Biochemist: How does a nanobody grip a surface that mixes hydrophobic side chains with charges of both signs? That is the problem at this largely β-stranded site on the bacterial protein LivF6.

The target sequence is: MTVLLELDNITAGYGKAPILHDICLNLDKGEIVCIIGPNGAGKSTVLRTVAGQLQPSRGTMAFKGRDLTCLSIAQRGRKGLIFIPQGMNIFPNLTVIENLEIAGALMKDSRALNAAVKEILQHYPMLDKKKNAFGRTLSGGERQVLALSRTRMLKPDLVLLDEPSLGLAPLVVDFIFDEIKEMGKGGSSVLLVEQNARKGLSVSHRGYVLELGRNRLTGTGAELLQSDEVRRLYLGG

The starting nanobody is: QLQLVESGGGLVQAGGSMRLSCAASRNIILLRVGWHRQAPGKQRELVAKIVEMSTDYADSVKGRFTISRDNTKNTVYLQMNSLKVEDTAVYYCAAGRGNGPFTYWGQGTQVTVSS

Structure prediction before any mutation:
């Protein structure tokens, strides 16, 4: 087991009031790890800190053996880290095909790019049907499928996903979580924040429960799903 | 760096209960933590350990002792019920990384069980 991401006592926040307090978290290569907890627990703040949108005031972060705090957002991306934020996570004024082509811009071989785009459209008939439509015209589910399809093209080492199923219809939610499982099988690692704790933990190898910006619990997805405390507090039990 | 401080020991009659606490100076969420004991003239032995949500106990204490922790307070507990005279020992809190040995140790707290 090779550690891919390691946070050691990370304190971070906006301005002078920290949101995260001494957070410890690790993620091994090939793992899907879920962060759950109530609103305001700091879940998205963890993702933003790892992505480079927020600098920690204390602690260290290592990714692929290198300290992330010394890397820009762009450098983290070149090292294989992709962040898919909540909300508009595609280019709304570009077509579906253009969104895919932008995602593959670092592919210096146009034959490889064209093959990858073709493969994505074959895999997702809903995107193929709307391949010439602008991103802003897509439904929430279609937008999210397009956003996630870029991970299939780029095959990153680590994907940060911020509430990827929020506001989507149940069948679309099931599809999104199946795609997340496939990322793990394909060799990508995933750090997932989900409001739907049951679904998030069910696709995850391990999970972290945060409360008021602090570590409360950690365990396998299965152990957390069976925990009386987690069931009572976060699963509607 | 990591400091562990035990408390809660003392004298108790056989059949009684006692709770030990161990305060850690840093976040212990990722650590393997546990309790060991050493009776007079005996070798130190593992009593209980916890890694994430998994617990493990020595056969001699199963069903009587419960290890737990409160990660938000960096504290580990050992609840000892139905105490026997042979539970008399110095109890040590210990921690270690991953699958490695326990490398951080407290000073110990005496538990004496009288008949």
């Amino acid at each position: 087991m090779t550690v891919l991401l390691e946070l050691d006592n990370i304190t971070a926040g906006y301005g002078k009031a920290p949101i995260l307090h001494d957070i410890c978290l690790n993620l091994d290569k090939g793992e899907i790890v879920c962060i759950i907890g109530p609103n305001g627990a700091g879940k998205s703040t963890v993702l933003r800190t790892v992505a480079g949108q927020l600098q920690p005031s204390r602690g260290t972060m290592a990714f692929k053996g290198r300290d992330l705090t010394c890397l820009s957002i762009a450098q983290r991306g070149r090292k294989g880290l992709i962040f898919i934020p909540q909300g508009m996570n595609i280019f709304p004024n570009l077509t579906v095909i253009e969104n895919l082509e932008i995602a593959g811009a670092l592919m210096k071989d146009s034959r490889a790019l064209n093959a990858a785009v073709k493969e994505i459209l074959q895999h997702y008939p809903m995107l193929d049907k709307k391949k010439n439509a602008f991103g802003r015209t897509l439904s929430g589910g279609e937008r999210q499928v397009l956003a996630l399809s870029r991970t299939r093209m780029l095959k990153p080492d680590l994907v940060l996903l911020d509430e990827p199923s929020l506001g989507l219809a149940p069948l679309v939610v099931d599809f999104i979580f199946d795609e997340i499982k496939e990322m793990g099988k394909g060799g990508s690692s995933v750090l997932l924040v989900e409001q739907n704790a049951r679904k998030g933990l069910s696709v995850s190898h391990r999970g972290y429960v945060l409360e008021l910006g602090r570590n409360r619990l950690t365990g396998t997805g299965a152990e957390l799903l069976q925990s009386d405390e987690v069931r009572r507090l976060y699963l509607g039990g | 760096q990591l400091q562990l401080v035990e408390s809660g020991g003392g004298l108790v009659q056989a059949g009684g209960s006692m709770r030990l606490s161990c305060a850690a100076s840093r976040n212990i969420i990722l650590l393997r933590v546990g309790w060991h004991r050493q009776a007079p003239g005996k070798q130190r032995e593992l009593v209980a350990k916890i890694v994430e949500m998994s617990t493990d106990y020595a056969d001699s204490v199963k069903g009587r002792f419960t290890i737990s922790r409160d990660n938000t307070k960096n504290t580990v507990y050992l609840q000892m019920n139905s105490l026997k005279v042979e539970d008399t020992a110095v109890y040590y809190c210990a921690a270690g990384r991953g699958n490695g040995p326990f490398t951080y140790w407290g000073q110990g707290t005496q538990v004496t069980v009288s008949s």

Structural biologist: All the structures and binding effects here are computed predictions, not measurements. Numbering runs sequentially along each chain, without an antibody scheme.

Biochemist: If R97L were the only swap in the nanobody, would binding remain the same?

Structural biologist: Yes, predicted binding is about the same, so the starting design stays. Neither arginine nor leucine at this CDR3 position makes a lasting contact with the target.

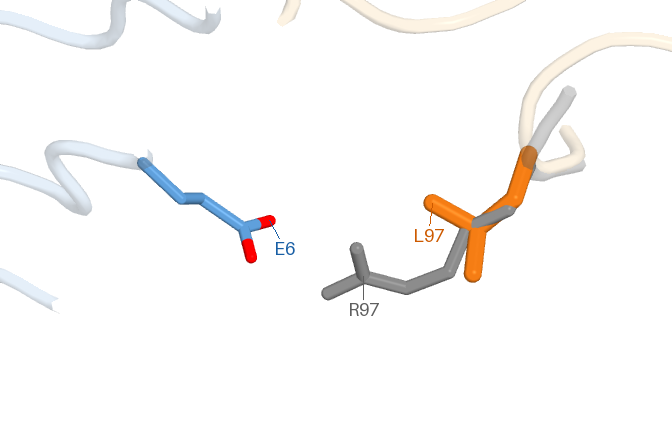
R97L near target E6, with the old side chain gray, the new one orange and the target blue. Here and below, any dashes link polar atoms that lie close in one sampled model; some don't hold up in repeat predictions, and the text doesn't count them.

Biochemist: Characterise the effect of S54F.

Structural biologist: Very unfavourable: predicted binding suffers badly. In CDR2, S54 only grazes target E223, and with phenylalanine the nanobody cannot be placed reliably. A rigid aromatic ring may fit poorly beside that carboxylate.

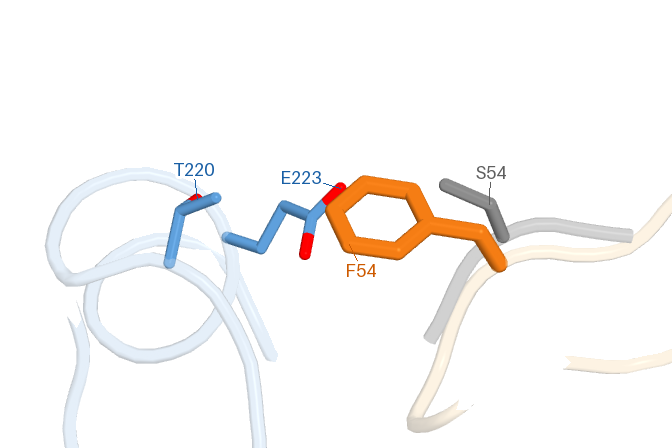
S54F laid onto the earlier pose, near target T220 and E223.

Biochemist: Is it true that E52Y leaves binding unaffected?

Structural biologist: Yes, essentially, in the prediction, and it is not kept. E52 in CDR2 rests against target T218, near the like-charged E223. Tyrosine removes that repulsion and adds target G219, while binder M53 reaches target S227, yet no net benefit follows.

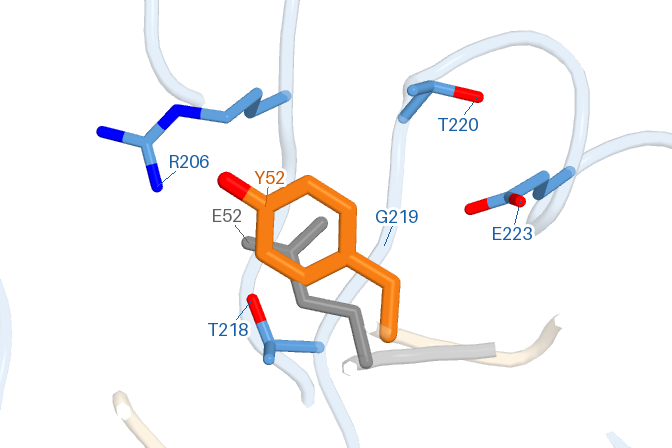
E52Y with target T218, G219 and E223.

Biochemist: Which direction does affinity move with E52S+S54N?

Structural biologist: Predicted affinity moves steeply downward. The old side chains touch target T218 and, lightly, E223. The variant has no dependable binding geometry, so contacts cannot tell us which swap is responsible.

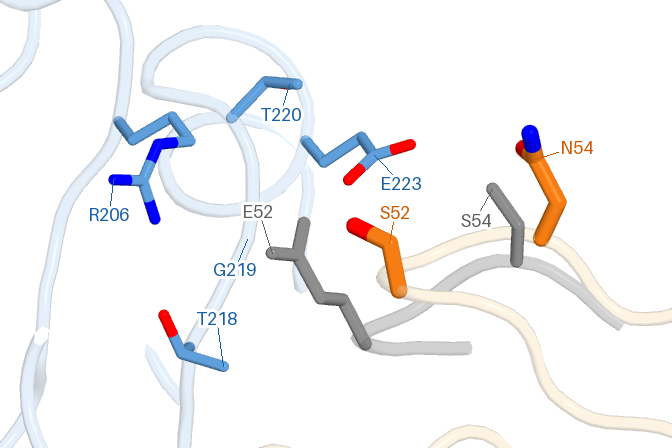
E52S+S54N laid onto the earlier pose, near target T218 and E223.

Biochemist: So if I introduce E52D, does binding go down?

Structural biologist: No, it is predicted to go up, making this the best design so far. Aspartate keeps the contact with target T218 and adds G219, though it remains near E223. The shorter side chain may sit more comfortably against the strand.

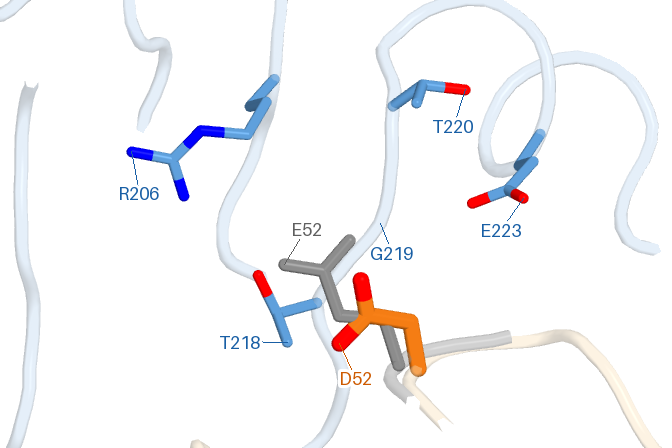
E52D with target T218, G219 and E223.

Biochemist: Tell me whether adding G98R gains or loses affinity.

Structural biologist: It gains predicted affinity and is carried forward with D52. The CDR3 glycine has no stable contact, and the arginine lies near target R206, another positive charge. That hardly explains a gain, though replacing glycine might restrain the loop.

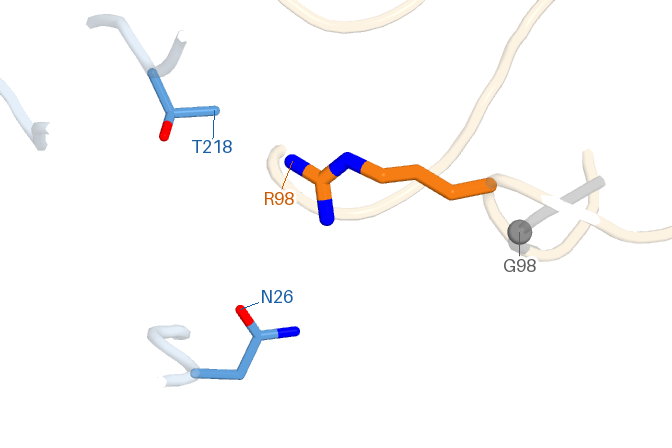
G98R with target N26 and T218.

Biochemist: If R26Y were the only difference from the best design so far, would binding hold?

Structural biologist: No, it is expected to decrease. R26 in CDR1 forms a salt bridge with target D8. Tyrosine hydrogen-bonds to target D8 and N9 and leans on N9, but these neutral contacts apparently cannot replace the charge pair.

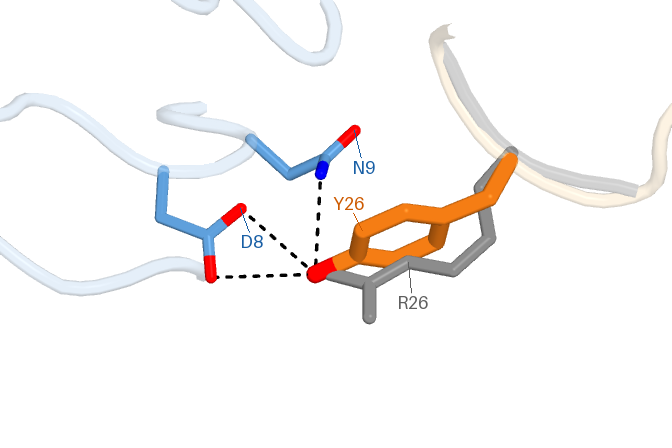
R26Y with target D8 and N9.

Biochemist: How would you characterise M53L+S54K+N99R?

Structural biologist: Neutral: modelled binding is about the same, and the swaps are left behind. Leucine keeps methionine's contact with target E223 and adds L224. Lysine lies against E223, losing the hydrogen bond that S54 now makes, and neither residue at CDR3 position 99 engages the target steadily. Small gains and losses may cancel.

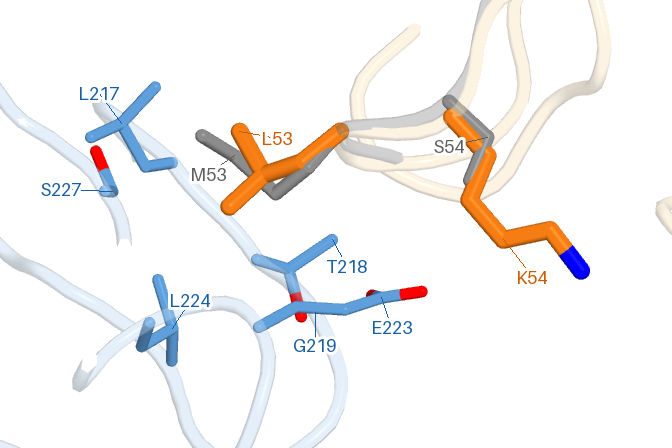
M53L and S54K with target E223 and L224.

Biochemist: Is it true that N27W+R98M leaves binding unaffected?

Structural biologist: No, predicted binding drops sharply, with no convincing pose. In CDR1, N27 hydrogen-bonds to the target's D22 backbone and N215, and touches C24. A bulky indole probably cannot reproduce that small amide's bonds, but the loss of binder R98 may also contribute.

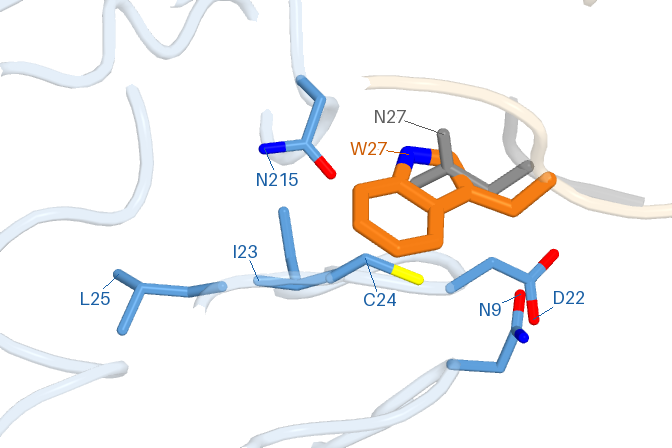
N27W laid onto the earlier pose, near target D22, C24 and N215.

Biochemist: Which way does affinity move with I29L+R98H?

Structural biologist: Far downward in the prediction, and the placement becomes uncertain. I29 in CDR1 nestles among target C24, N215, L217 and T218. Leucine branches differently and might spoil that fit, although histidine replaces the arginine near target R206 at the same time.

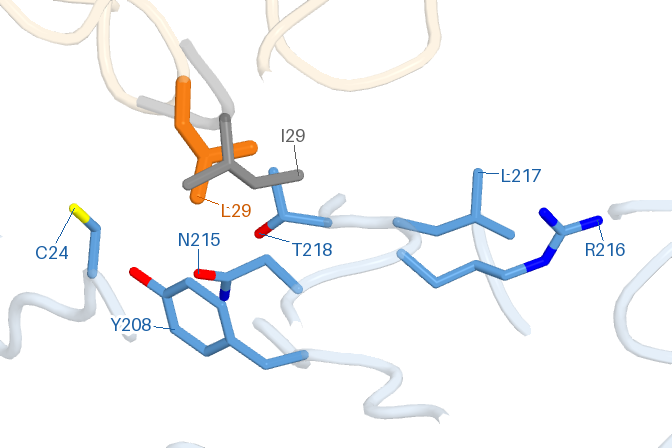
I29L with target C24, N215, L217 and T218.

Biochemist: So if I introduce N27E+M53Y, does binding go down?

Structural biologist: Yes, computed binding drops heavily, leaving no trustworthy pose. Glutamate cannot donate hydrogen bonds as binder N27 can, and tyrosine puts a stiff ring where flexible methionine meets target E223. Either could be costly.

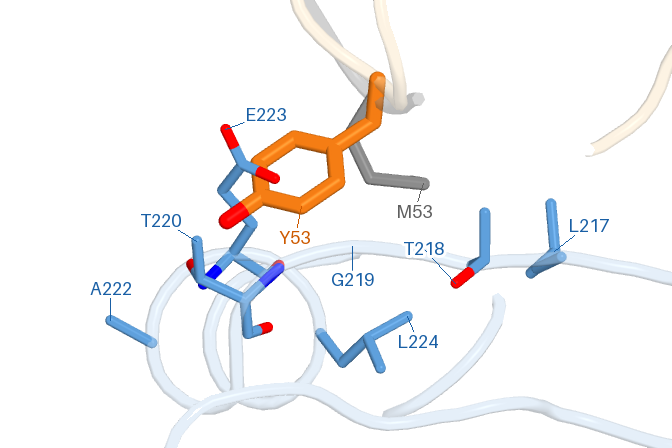
M53Y laid onto the earlier pose, near target G219, E223 and L224.

Biochemist: Does the L30M variant gain or lose affinity?

Structural biologist: It loses predicted affinity. L30 in CDR1 covers target C24, L25, N26 and Y208, whereas methionine retains only C24 and N26. Both are hydrophobic, so the likely cost is the lost fit against L25 and Y208.

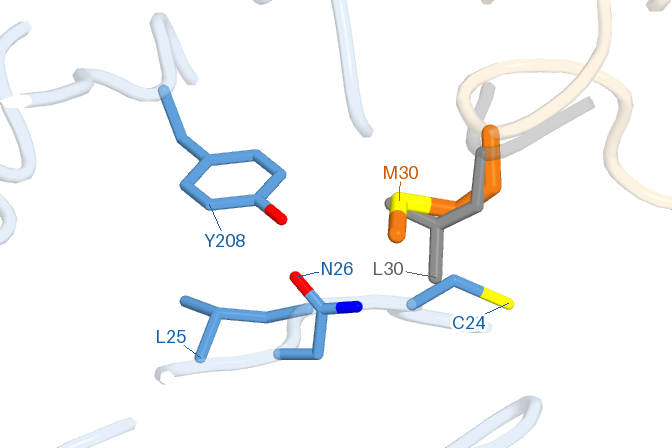
L30M with target C24, L25, N26 and Y208.

Biochemist: With N27L+M53L as the only difference, would binding remain the same?

Structural biologist: No, it is predicted to decrease greatly, and no reliable pose emerges. Leucine is about asparagine's size but cannot make its hydrogen bonds to target D22 and N215. M53L, beside target E223, is tolerated in the earlier triple swap, so suspicion falls on N27L, without proof.

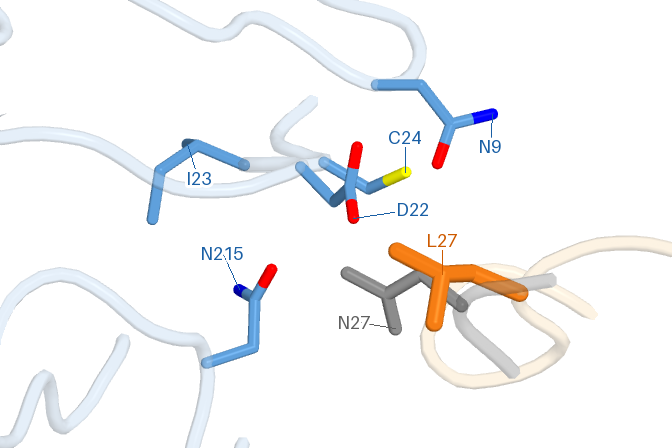
N27L with target D22, C24 and N215.

Biochemist: Characterise the effect of L30T+D52E+S54K.

Structural biologist: Favourable: predicted binding improves, and this becomes the best design so far. Threonine preserves leucine's contacts, including target L25 and Y208. The longer E52 reaches target R206 for a salt bridge, while K54 merely brushes E223, giving up serine's hydrogen bond. Elsewhere, binder R97 pairs with target E6, binder R26 touches target N9, and binder M53 meets target G219. No single swap can take the credit.

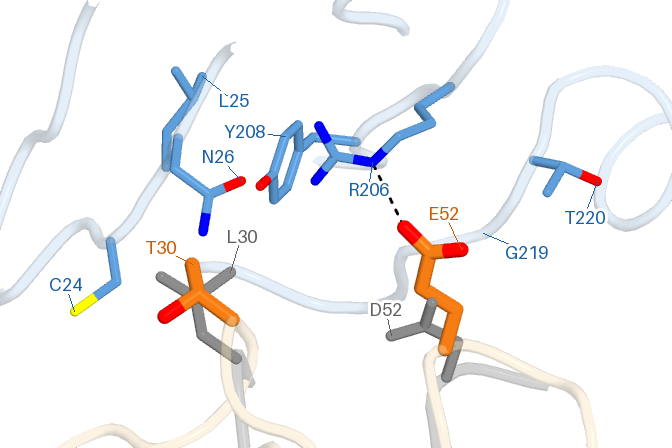
L30T and D52E with target C24, L25, R206 and Y208.

Biochemist: Would E52K+R97S+R98S leave binding unaffected?

Structural biologist: No, modelled binding falls a long way, and the pose is unresolved. All three original residues now form salt bridges: E52 with target R206, R97 with target E6, and R98 with target D28 and E31. Removing these together, while putting lysine near R206, plausibly undoes the charge matching.

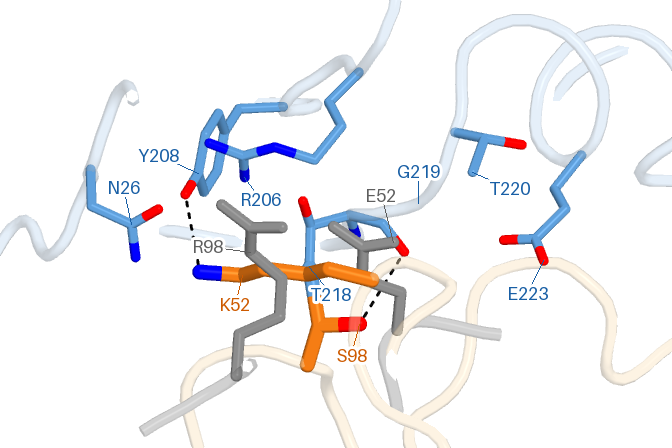
E52K and R98S with target N26, R206, T218 and E223.

Biochemist: Where does affinity go with E52L+N99K?

Structural biologist: Upward, by prediction, and both swaps are kept. Leucine touches only target G219, giving up T218 and the R206 salt bridge but escaping repulsion from E223. K99 keeps asparagine's contact with target M1 and adds a salt bridge to D28, while binder R26 slips off target N9. The new charge pair and relieved repulsion may together outweigh the losses.

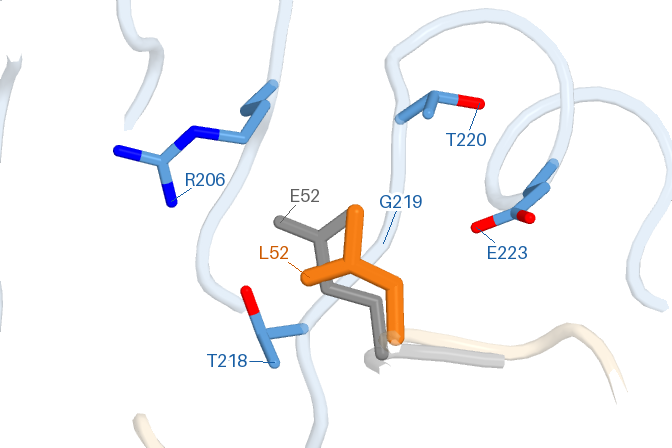
E52L with target R206, G219 and E223.

Biochemist: So if I introduce R98G, does binding go down?

Structural biologist: Yes, predicted binding drops, so arginine stays. Glycine loses the salt bridges to target D28 and E31 and the contact with R206. Binder K99 also lets go of target M1 and D28, and binder I29 of target C24, suggesting that R98 helps position other parts of the interface.

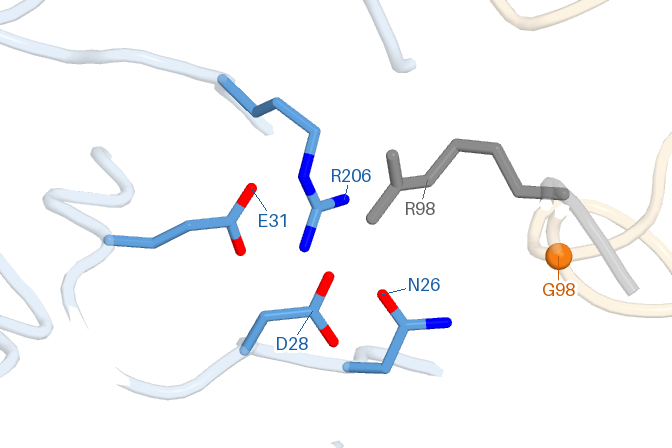
R98G with target D28, E31 and R206.

Biochemist: Which design is best overall?

Structural biologist: The one carrying L30T+E52L+S54K+G98R+N99K. It is predicted to bind far better than the start, with a confidently modelled interface.

Its sequence is: QLQLVESGGGLVQAGGSMRLSCAASRNIITLRVGWHRQAPGKQRELVAKIVLMKTDYADSVKGRFTISRDNTKNTVYLQMNSLKVEDTAVYYCAAGRRKGPFTYWGQGTQVTVSS

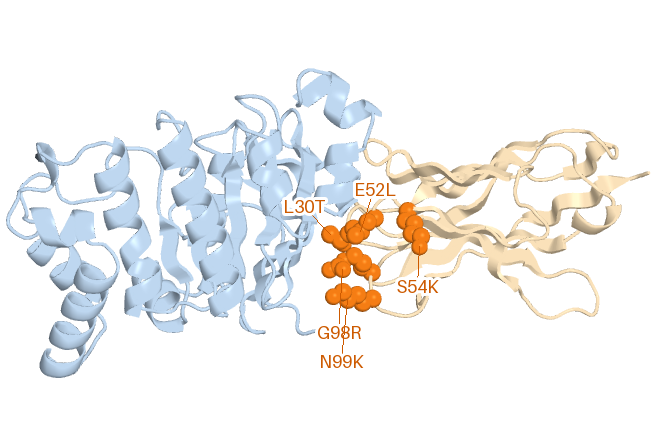
The final complex, with the target pale blue, the binder pale orange and side chains that differ from the start as orange spheres.

Biochemist: What does this target want from a binder?

Structural biologist: The predictions favour a closely fitted CDR1: arginine at 26 for target D8, a small amide at 27 for target D22 and N215, isoleucine at 29 against target C24 and L217, and threonine or leucine at 30 reaching target L25 and Y208. The case for N27 and I29 rests on combined swaps. In CDR3 they favour positive charge, most clearly R98 facing target D28 and E31, with binder R97 and K99 pairing with target E6 and D28.

In CDR2, position 52 accepts several chemistries, methionine or leucine suits 53 beside target E223 and L224, and serine or lysine serves at 54. The predictions argue against phenylalanine at 54, tyrosine at 26, methionine at 30, sacrificing N27's hydrogen bonds, and stripping CDR3 of its salt bridges.